# Varying a nanobody against a PC4 domain protein

Our target is the transcriptional coactivator p15 (PC4) C-terminal domain-containing protein from unclassified Elusimicrobiota.

Target sequence: MPNGRREMTQDVLLVLNKEETGKSQYILRVVSWNKQKPKLEKRAFWKKEGEDEMKMSKIVGLNSNDIKIIIEKQEDILKALTQ

Starting nanobody, numbered sequentially along the chain: EVQLVESGGGLVQPGRSLTLSCAASGFTVSTSNMGWYRQAPGKQRELVALIVDDLTAYADSVKGRFTISRDNAKNSIYLQMNSLRPEDTALYYCAKIRDDDISYIFGGDNYWGQGTQVTVSS

Co-folded model of the target and the binder:
């Protein structure tokens, strides 16, 4: 793939939780995409057999443990969102 | 057009109960992420209670005393507030929480009502 145009950058500011299931990893994190305002997201990543490192997938839904962590870590999350 | 109208606030003595209501229009409450927030004078607006999908959650300061619920027939949410304390004194807001960034759980550019005042004083 040609380098340069529309390349996404990400700055991970805070990792709150990781869940692993098979070849998938689910990460609850604060991240800045393309140097823009940080946001809190849960995103799936997966590794295709024998080919690539973990590949980014789409945003995924929250479970009850995610919501508990979000509320418990509110201060840390808010500090990360305003950096 | 999304609208949220809070009601049910008032002046009450410590230890008493209140029920807040939030009537929604322009969207369906049953399929939306919703929350109650409060802002005391000189403080930032803070999360009180959430309904996200089928999950409810509460700030530690209100857990066990407050209950969020939906009434889909009236397209509304409620906040049942028991064992009220002076520190619960605040302007209470209902919100439809945007789902393009989970951080909207803590506030920000959500759809907000105008608020209903709760004052807990002896």
């Amino acid at each position: 793939m040609p380098n340069g145009r529309r390349e996404m950058t990400q700055d991970v500011l805070l990792v709150l939780n990781k869940e692993e299931t098979g070849k998938s990893q689910y990460i609850l994190r604060v991240v800045s995409w393309n140097k823009q305002k940080p946001k809190l997201e849960k995103r799936a990543f997966w590794k295709k057999e024998g080919e690539d490192e973990m590949k980014m997938s789409k945003i995924v839904g929250l479970n009850s443990n995610d919501i508990k962590i979000i509320i418990e870590k509110q201060e840390d999350i808010l500090k990360a969102l305003t950096q | 057009e999304v609208q949220l109208v809070e009601s049910g606030g008032g002046l009450v003595q410590p230890g008493r109960s209140l029920t807040l209501s939030c009537a929604a229009s322009g969207f369906t409450v049953s399929t939306s992420n919703m929350g109650w927030y409060r802002q005391a004078p000189g403080k930032q607006r803070e999360l009180v209670a959430l309904i996200v999908d089928d999950l409810t959650a509460y700030a530690d300061s209100v857990k066990g005393r407050f209950t969020i619920s939906r009434d889909n027939a009236k397209n509304s949410i409620y906040l049942q507030m028991n064992s009220l304390r002076p520190e619960d004194t605040a302007l209470y807001y209902c919100a439809k929480i945007r789902d393009d960034d989970i951080s909207y759980i803590f506030g920000g550019d959500n759809y907000w009502g105008q608020g209903t005042q709760v004052t807990v004083s002896s």

Every structure and outcome here is a computed prediction, plausible but unverified by measurement.

## CDR2 and CDR3 against the target's helices

We begin with L to N at position 55, in the binder's CDR2, where leucine rests against target N63, S64 and I67. Introducing this change leaves the predicted affinity essentially unchanged. Asparagine keeps S64 and I67, and binder A57 now meets I67 too, so a hydrophobic residue seems optional here. The starting design remains the current lead.

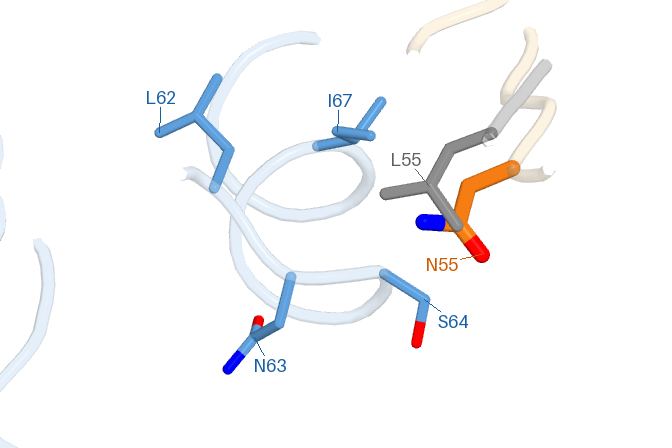
L to N at position 55, with the old side chain gray, the new one orange, and target L62, N63, S64 and I67 blue. Throughout, dashed lines are the polar contacts of just the one model drawn; the discussion ignores those that don't recur across predictions.

Next is F to W at position 106, in CDR3. The phenylalanine lies among target I70, Q74, I77 and L78. The prediction flags a possible affinity loss, so we keep F106. The variant has no reliable modelled placement, and we can only suspect that the larger ring fits poorly.

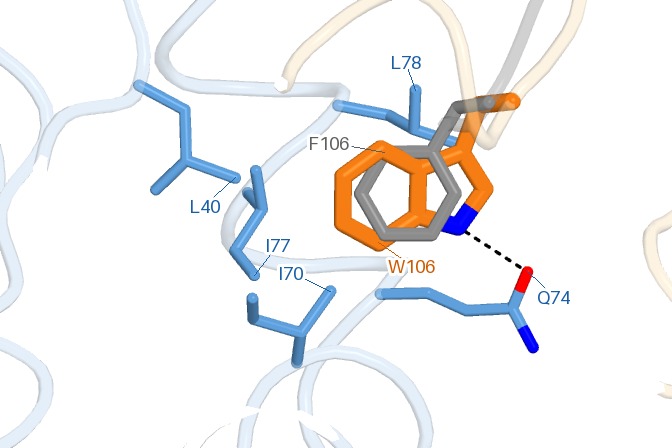
F to W at position 106, with target I70, Q74, I77 and L78.

This step pairs A to M at position 57 with I to V at position 102. In CDR2, A57 grazes target I67 and I71. In CDR3, I102 contacts target L40, E41 and L62, with a backbone-to-backbone hydrogen bond to L40. The variant's computed affinity probably sinks below that of the current lead, and we take neither change. No dependable pose emerges, and we cannot separate their effects.

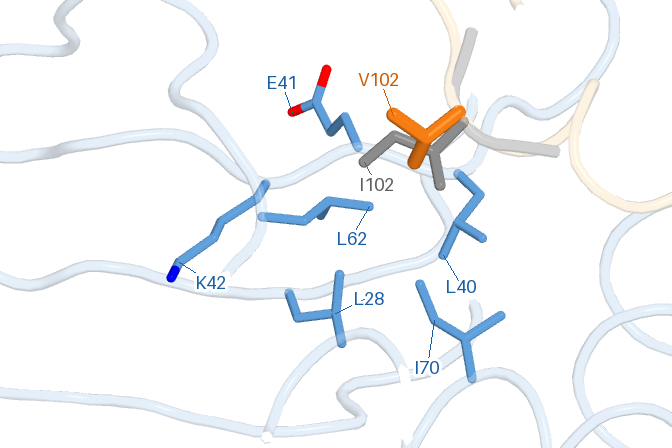
I to V at position 102, with target L40, E41 and L62.

Now consider A to G at position 57, removing the methyl group that grazes target I67 and I71. Judged against the current lead, the predicted hold is firmer, so G57 goes forward. Glycine itself hardly meets the target, but binder L50 gains target I71, and binder L47 gains a backbone hydrogen bond to target Q74. Less favorably, binder D60 nears the like-charged target E72, while binder D101 and F106 lose target K39 and L78, respectively. Extra room or backbone freedom may let the binder settle differently.

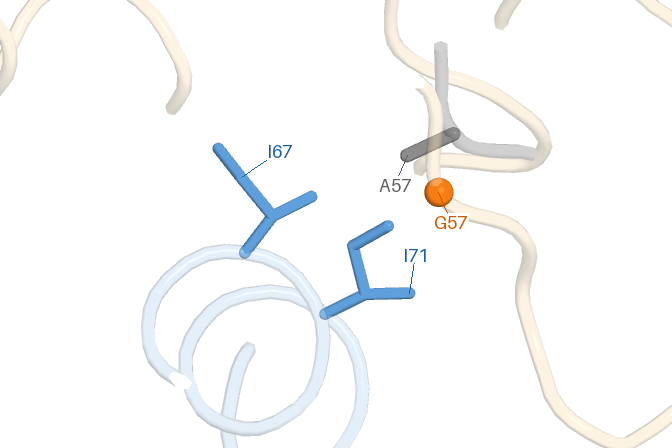
A to G at position 57, with target I67 and I71.

Nearby comes A to L at position 59, where alanine only brushes target I71. As a variant of the current lead, this is predicted to be a stronger binder, and we carry it forward. Leucine sits directly against I71, probably because its longer hydrophobic side chain covers surface that alanine can scarcely reach.

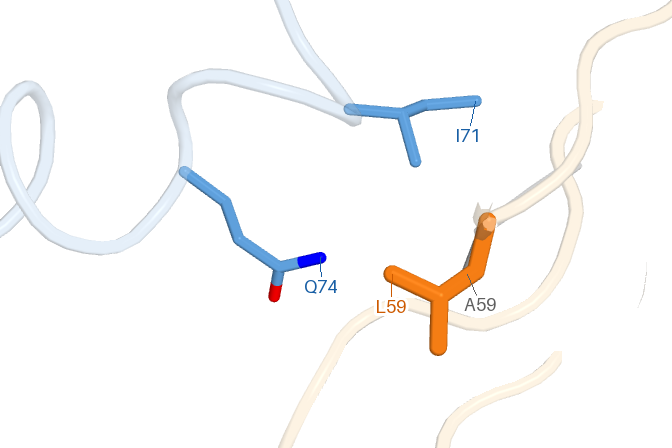
A to L at position 59, with target I71 and Q74.

## The target's K39 strand and I71 helix

We turn to S to T at position 103, in CDR3, where serine hydrogen-bonds to the backbone of target L40. Introducing threonine leaves the modelled affinity about the same, so S103 stays. Threonine keeps the bond and adds contact with target K39 and L81, while binder D101 forms a salt bridge with K39. These additions bring no evident benefit.

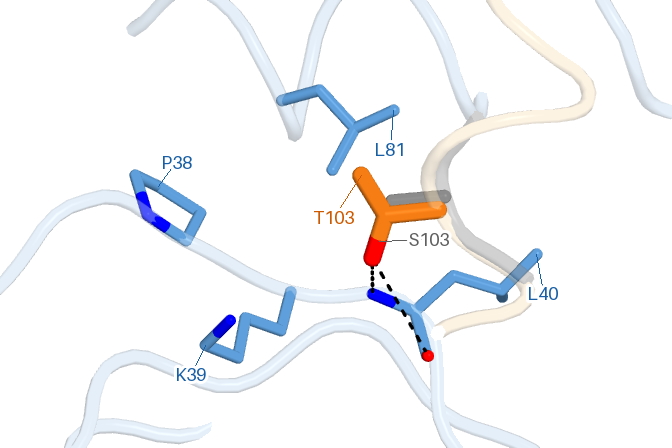
S to T at position 103, with target K39, L40 and L81.

The next step is L to Y at position 50, in CDR2, where leucine lies against target I67 and I71. The flag here is a large predicted affinity loss, and we keep L50. Tyrosine touches both isoleucines and target K68, but the pose shifts. Despite new contacts elsewhere, binder L55 leaves target N63 and I67, and binder S103 loses its hydrogen bond. The ring may be too bulky for the original arrangement.

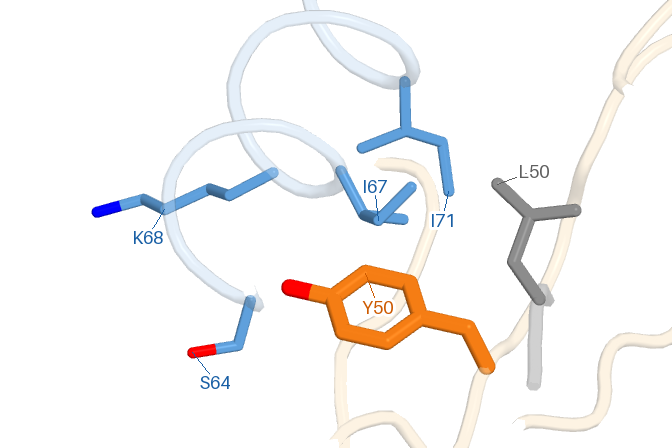
L to Y at position 50, with target S64, I67, K68 and I71.

What about S to W at position 103, replacing the serine bonded to target L40? The variant's predicted affinity probably falls below that of the current lead, so we set it aside. Tryptophan reaches target K37 and K39 but gives up the hydrogen bond. Since threonine is tolerated, the site seems to suit something small and polar.

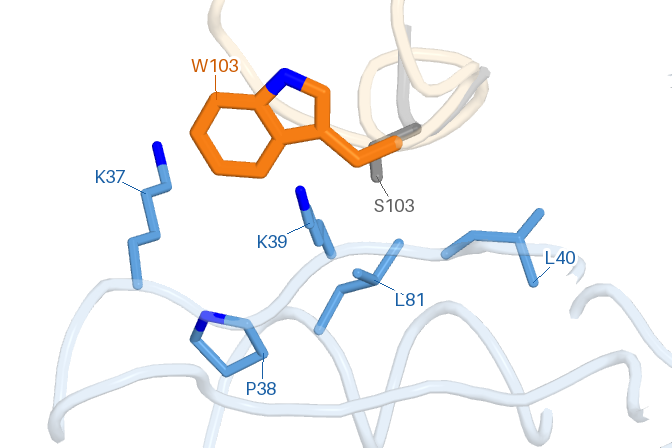
S to W at position 103, with target K37, K39 and L40.

Then we have Y to W at position 58, a CDR2 residue that only skims target I71. Compared with the current lead, the modelled hold is looser, and Y58 stays. Tryptophan skims I71 just as lightly, so the contacts do not explain the result.

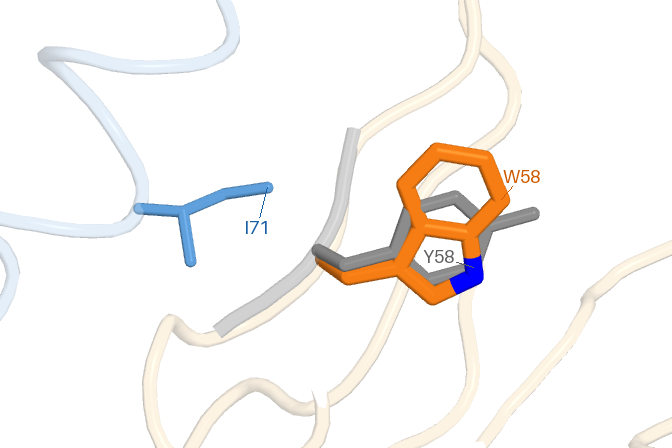
Y to W at position 58, with target I71.

## In and around the binder's contact loops

This step combines D to N at position 100 with G to S at position 107. Neither CDR3 residue has a lasting contact with the target. The variant is expected to bind more strongly, and it becomes the current lead. The new residues make no lasting contact either. However, binder F106 regains target L78 and loses L40, binder S103 trades its hydrogen bond for contact with target K39, and binder L50 loses target I71. Removing a charge or restricting the backbone may reshape the loop, but neither change can take the credit alone.

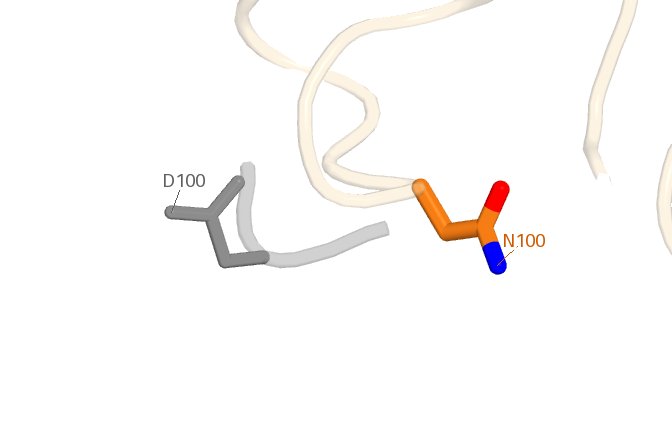
D to N at position 100, with the old binder laid onto the new pose and no target residue close enough to draw.

In CDR2, we try L to Y at position 55, where leucine now touches target N63 and I67. Introducing tyrosine leaves the computed affinity about level, so we keep leucine. The ring holds those contacts and adds target S64. As with asparagine, the position appears permissive.

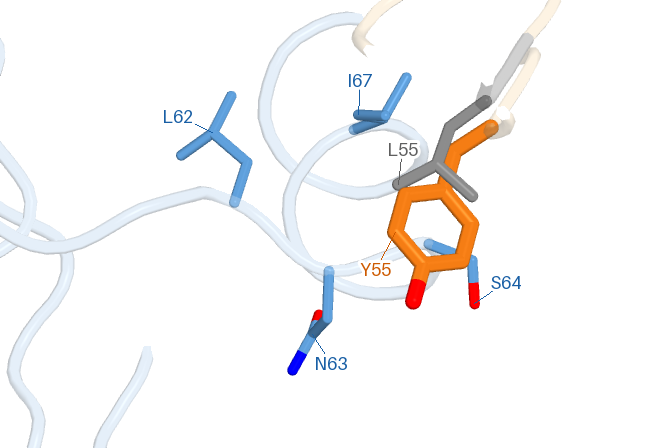
L to Y at position 55, with target N63, S64 and I67.

Next, G to I at position 57 comes with F to W at position 106. Glycine just brushes target I67 and I71, while phenylalanine nestles among target I70, Q74, I77, L78 and L81. The prediction flags a large affinity loss, and both changes are dropped. There is no trustworthy pose to inspect. Tryptophan alone is unfavorable in the starting design, and bulk at position 57 may add to the trouble.

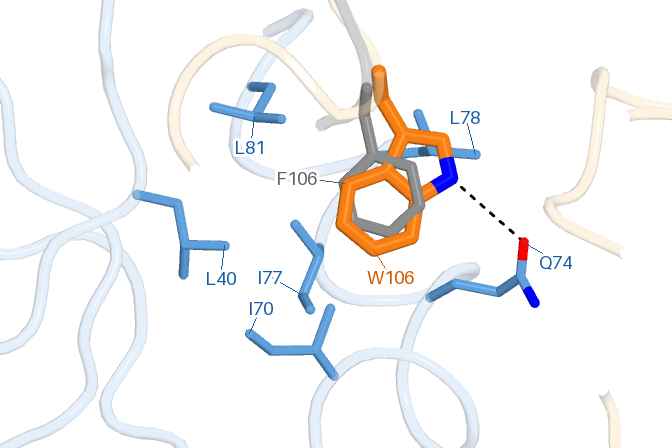
F to W at position 106, with target I70, Q74, I77, L78 and L81.

## The hydrophobic residues of CDR3

Now take I to R at position 102, where isoleucine leans on target L40, E41 and L62. The variant's modelled affinity probably drops below that of the current lead, so I102 stays. Arginine keeps L40 and L62 and hydrogen-bonds to the backbone of target V60, but it loses E41. Among other adjustments, binder F106 loses target L78. A long, charged side chain probably suits this leucine-lined patch less well.

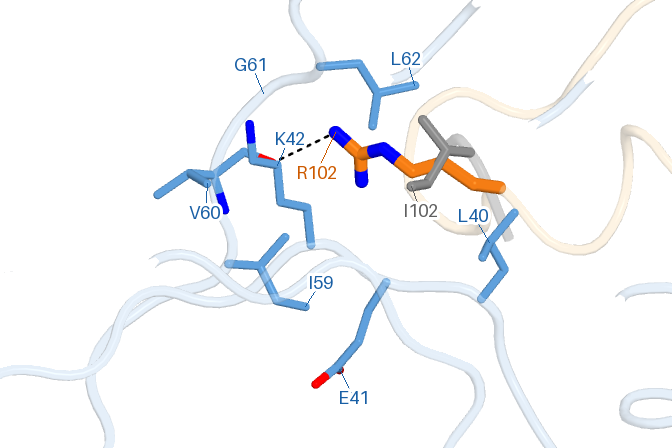
I to R at position 102, with target L40, E41, V60 and L62.

We follow with F to S at position 106, replacing the ring that contacts target I70, Q74, I77, L78 and L81. This variant of the current lead is predicted to be a weaker binder, and we leave it behind. Serine retains only I77 and L78. Binder D101 gains a salt bridge to target K39 and binder S103 recovers its hydrogen bond, but these apparently cannot replace the lost hydrophobic contact.

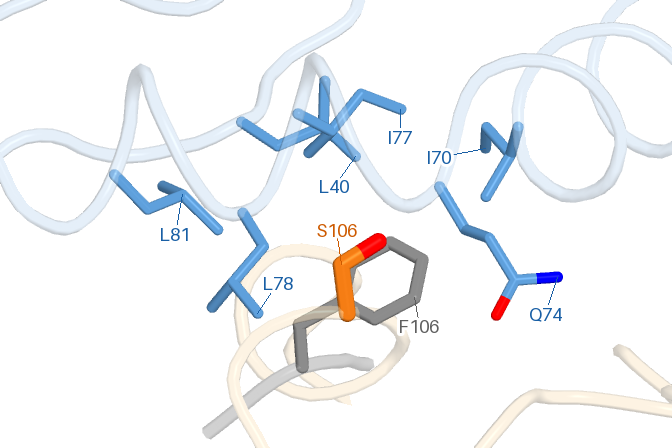
F to S at position 106, with target I70, Q74, I77, L78 and L81.

## CDR2 over target I67 and I71

Here the change is L to I at position 55, where leucine meets target N63 and I67. Introducing isoleucine makes no clear difference to the predicted affinity, and the current lead stands. Isoleucine keeps those partners and adds target S64, again suggesting that exact shape matters little here.

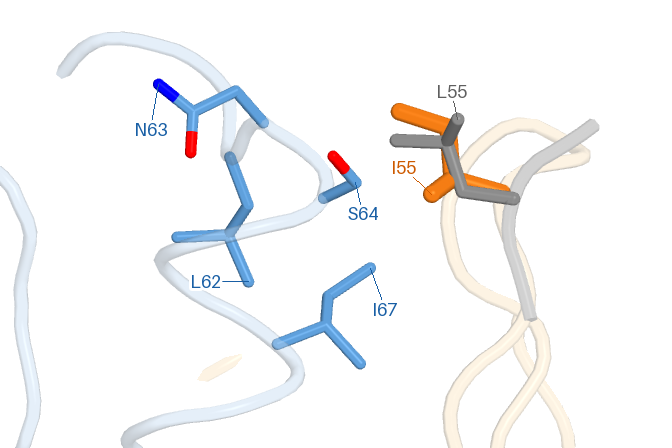
L to I at position 55, with target N63, S64 and I67.

Another step joins L to S at position 50 with L to V at position 59. These leucines cover target I67 and I71, respectively. Judged against the current lead, the predicted hold is far looser, so both leucines stay. Valine still meets I71, but serine scarcely reaches either isoleucine. Binder L55 also loses target N63 and I67, although contacts form elsewhere. Thinner hydrophobic cover on the helix is a plausible cause, though we cannot divide it between the changes.

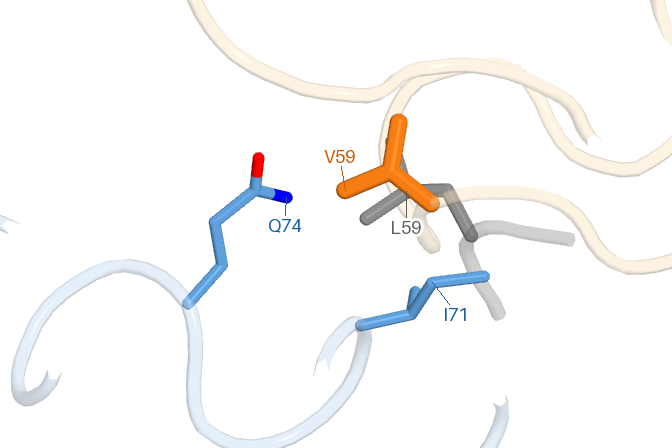
L to V at position 59, with target I71 and Q74.

Now we pair L to V at position 55 with G to A at position 57. Leucine touches target N63 and I67, and glycine grazes target I67 and I71. The variant is expected to bind more weakly than the current lead, so neither change is kept. Valine contacts target S64 and I67, and alanine presses against target I67 and K68. The earlier single changes make alanine the likelier cause, but valine is never tested alone.

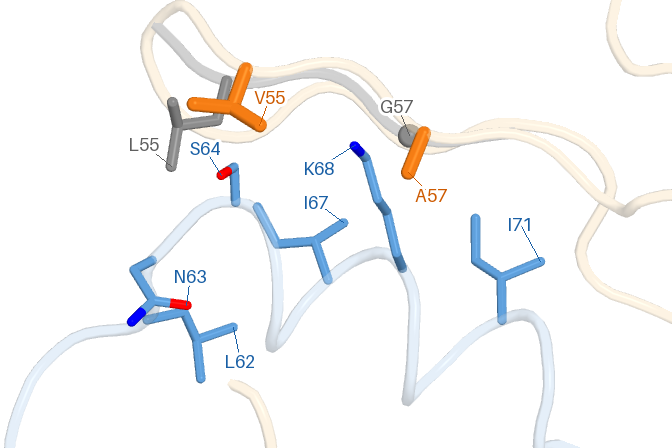
L to V at position 55 and G to A at position 57, with target N63, S64, I67, K68 and I71.

## The whole interface

The best design overall carries A to G at position 57, A to L at position 59, D to N at position 100 and G to S at position 107. It is predicted to bind far better than the start, with a confidently modelled interface.

Final sequence: EVQLVESGGGLVQPGRSLTLSCAASGFTVSTSNMGWYRQAPGKQRELVALIVDDLTGYLDSVKGRFTISRDNAKNSIYLQMNSLRPEDTALYYCAKIRDNDISYIFSGDNYWGQGTQVTVSS

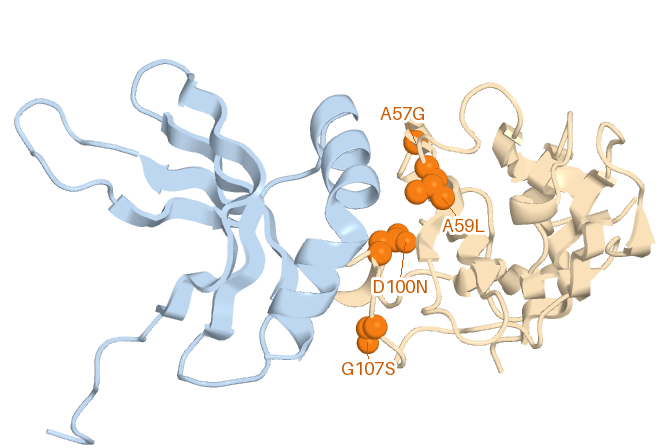
The final complex, with the target pale blue, the binder pale orange, and side chains that differ from the start as orange spheres.

So what does this target want? The predictions favor hydrophobic side chains of fitting size. Binder L47, L50, V52 and L59 cover target I67 and I71. Leucine does better than alanine at position 59, and far better than tyrosine at position 50. Beside them, glycine is preferred at position 57, while position 55 accepts leucine, asparagine, tyrosine or isoleucine.

In CDR3, the predictions favor isoleucine at position 102, against target L40 and L62, and phenylalanine at position 106, against the target's helical surface from I70 to L81. Binder position 103 suits a small hydroxyl-bearing residue. N100 and S107 are favored as a pair, apparently through an indirect effect on the loop.

They argue against arginine at binder position 102, tryptophan at 58, 103 or 106, serine at 106, and shrinking 50 and 59 together. They also caution against trading a well-fitted hydrophobic side chain for a new hydrogen bond or salt bridge.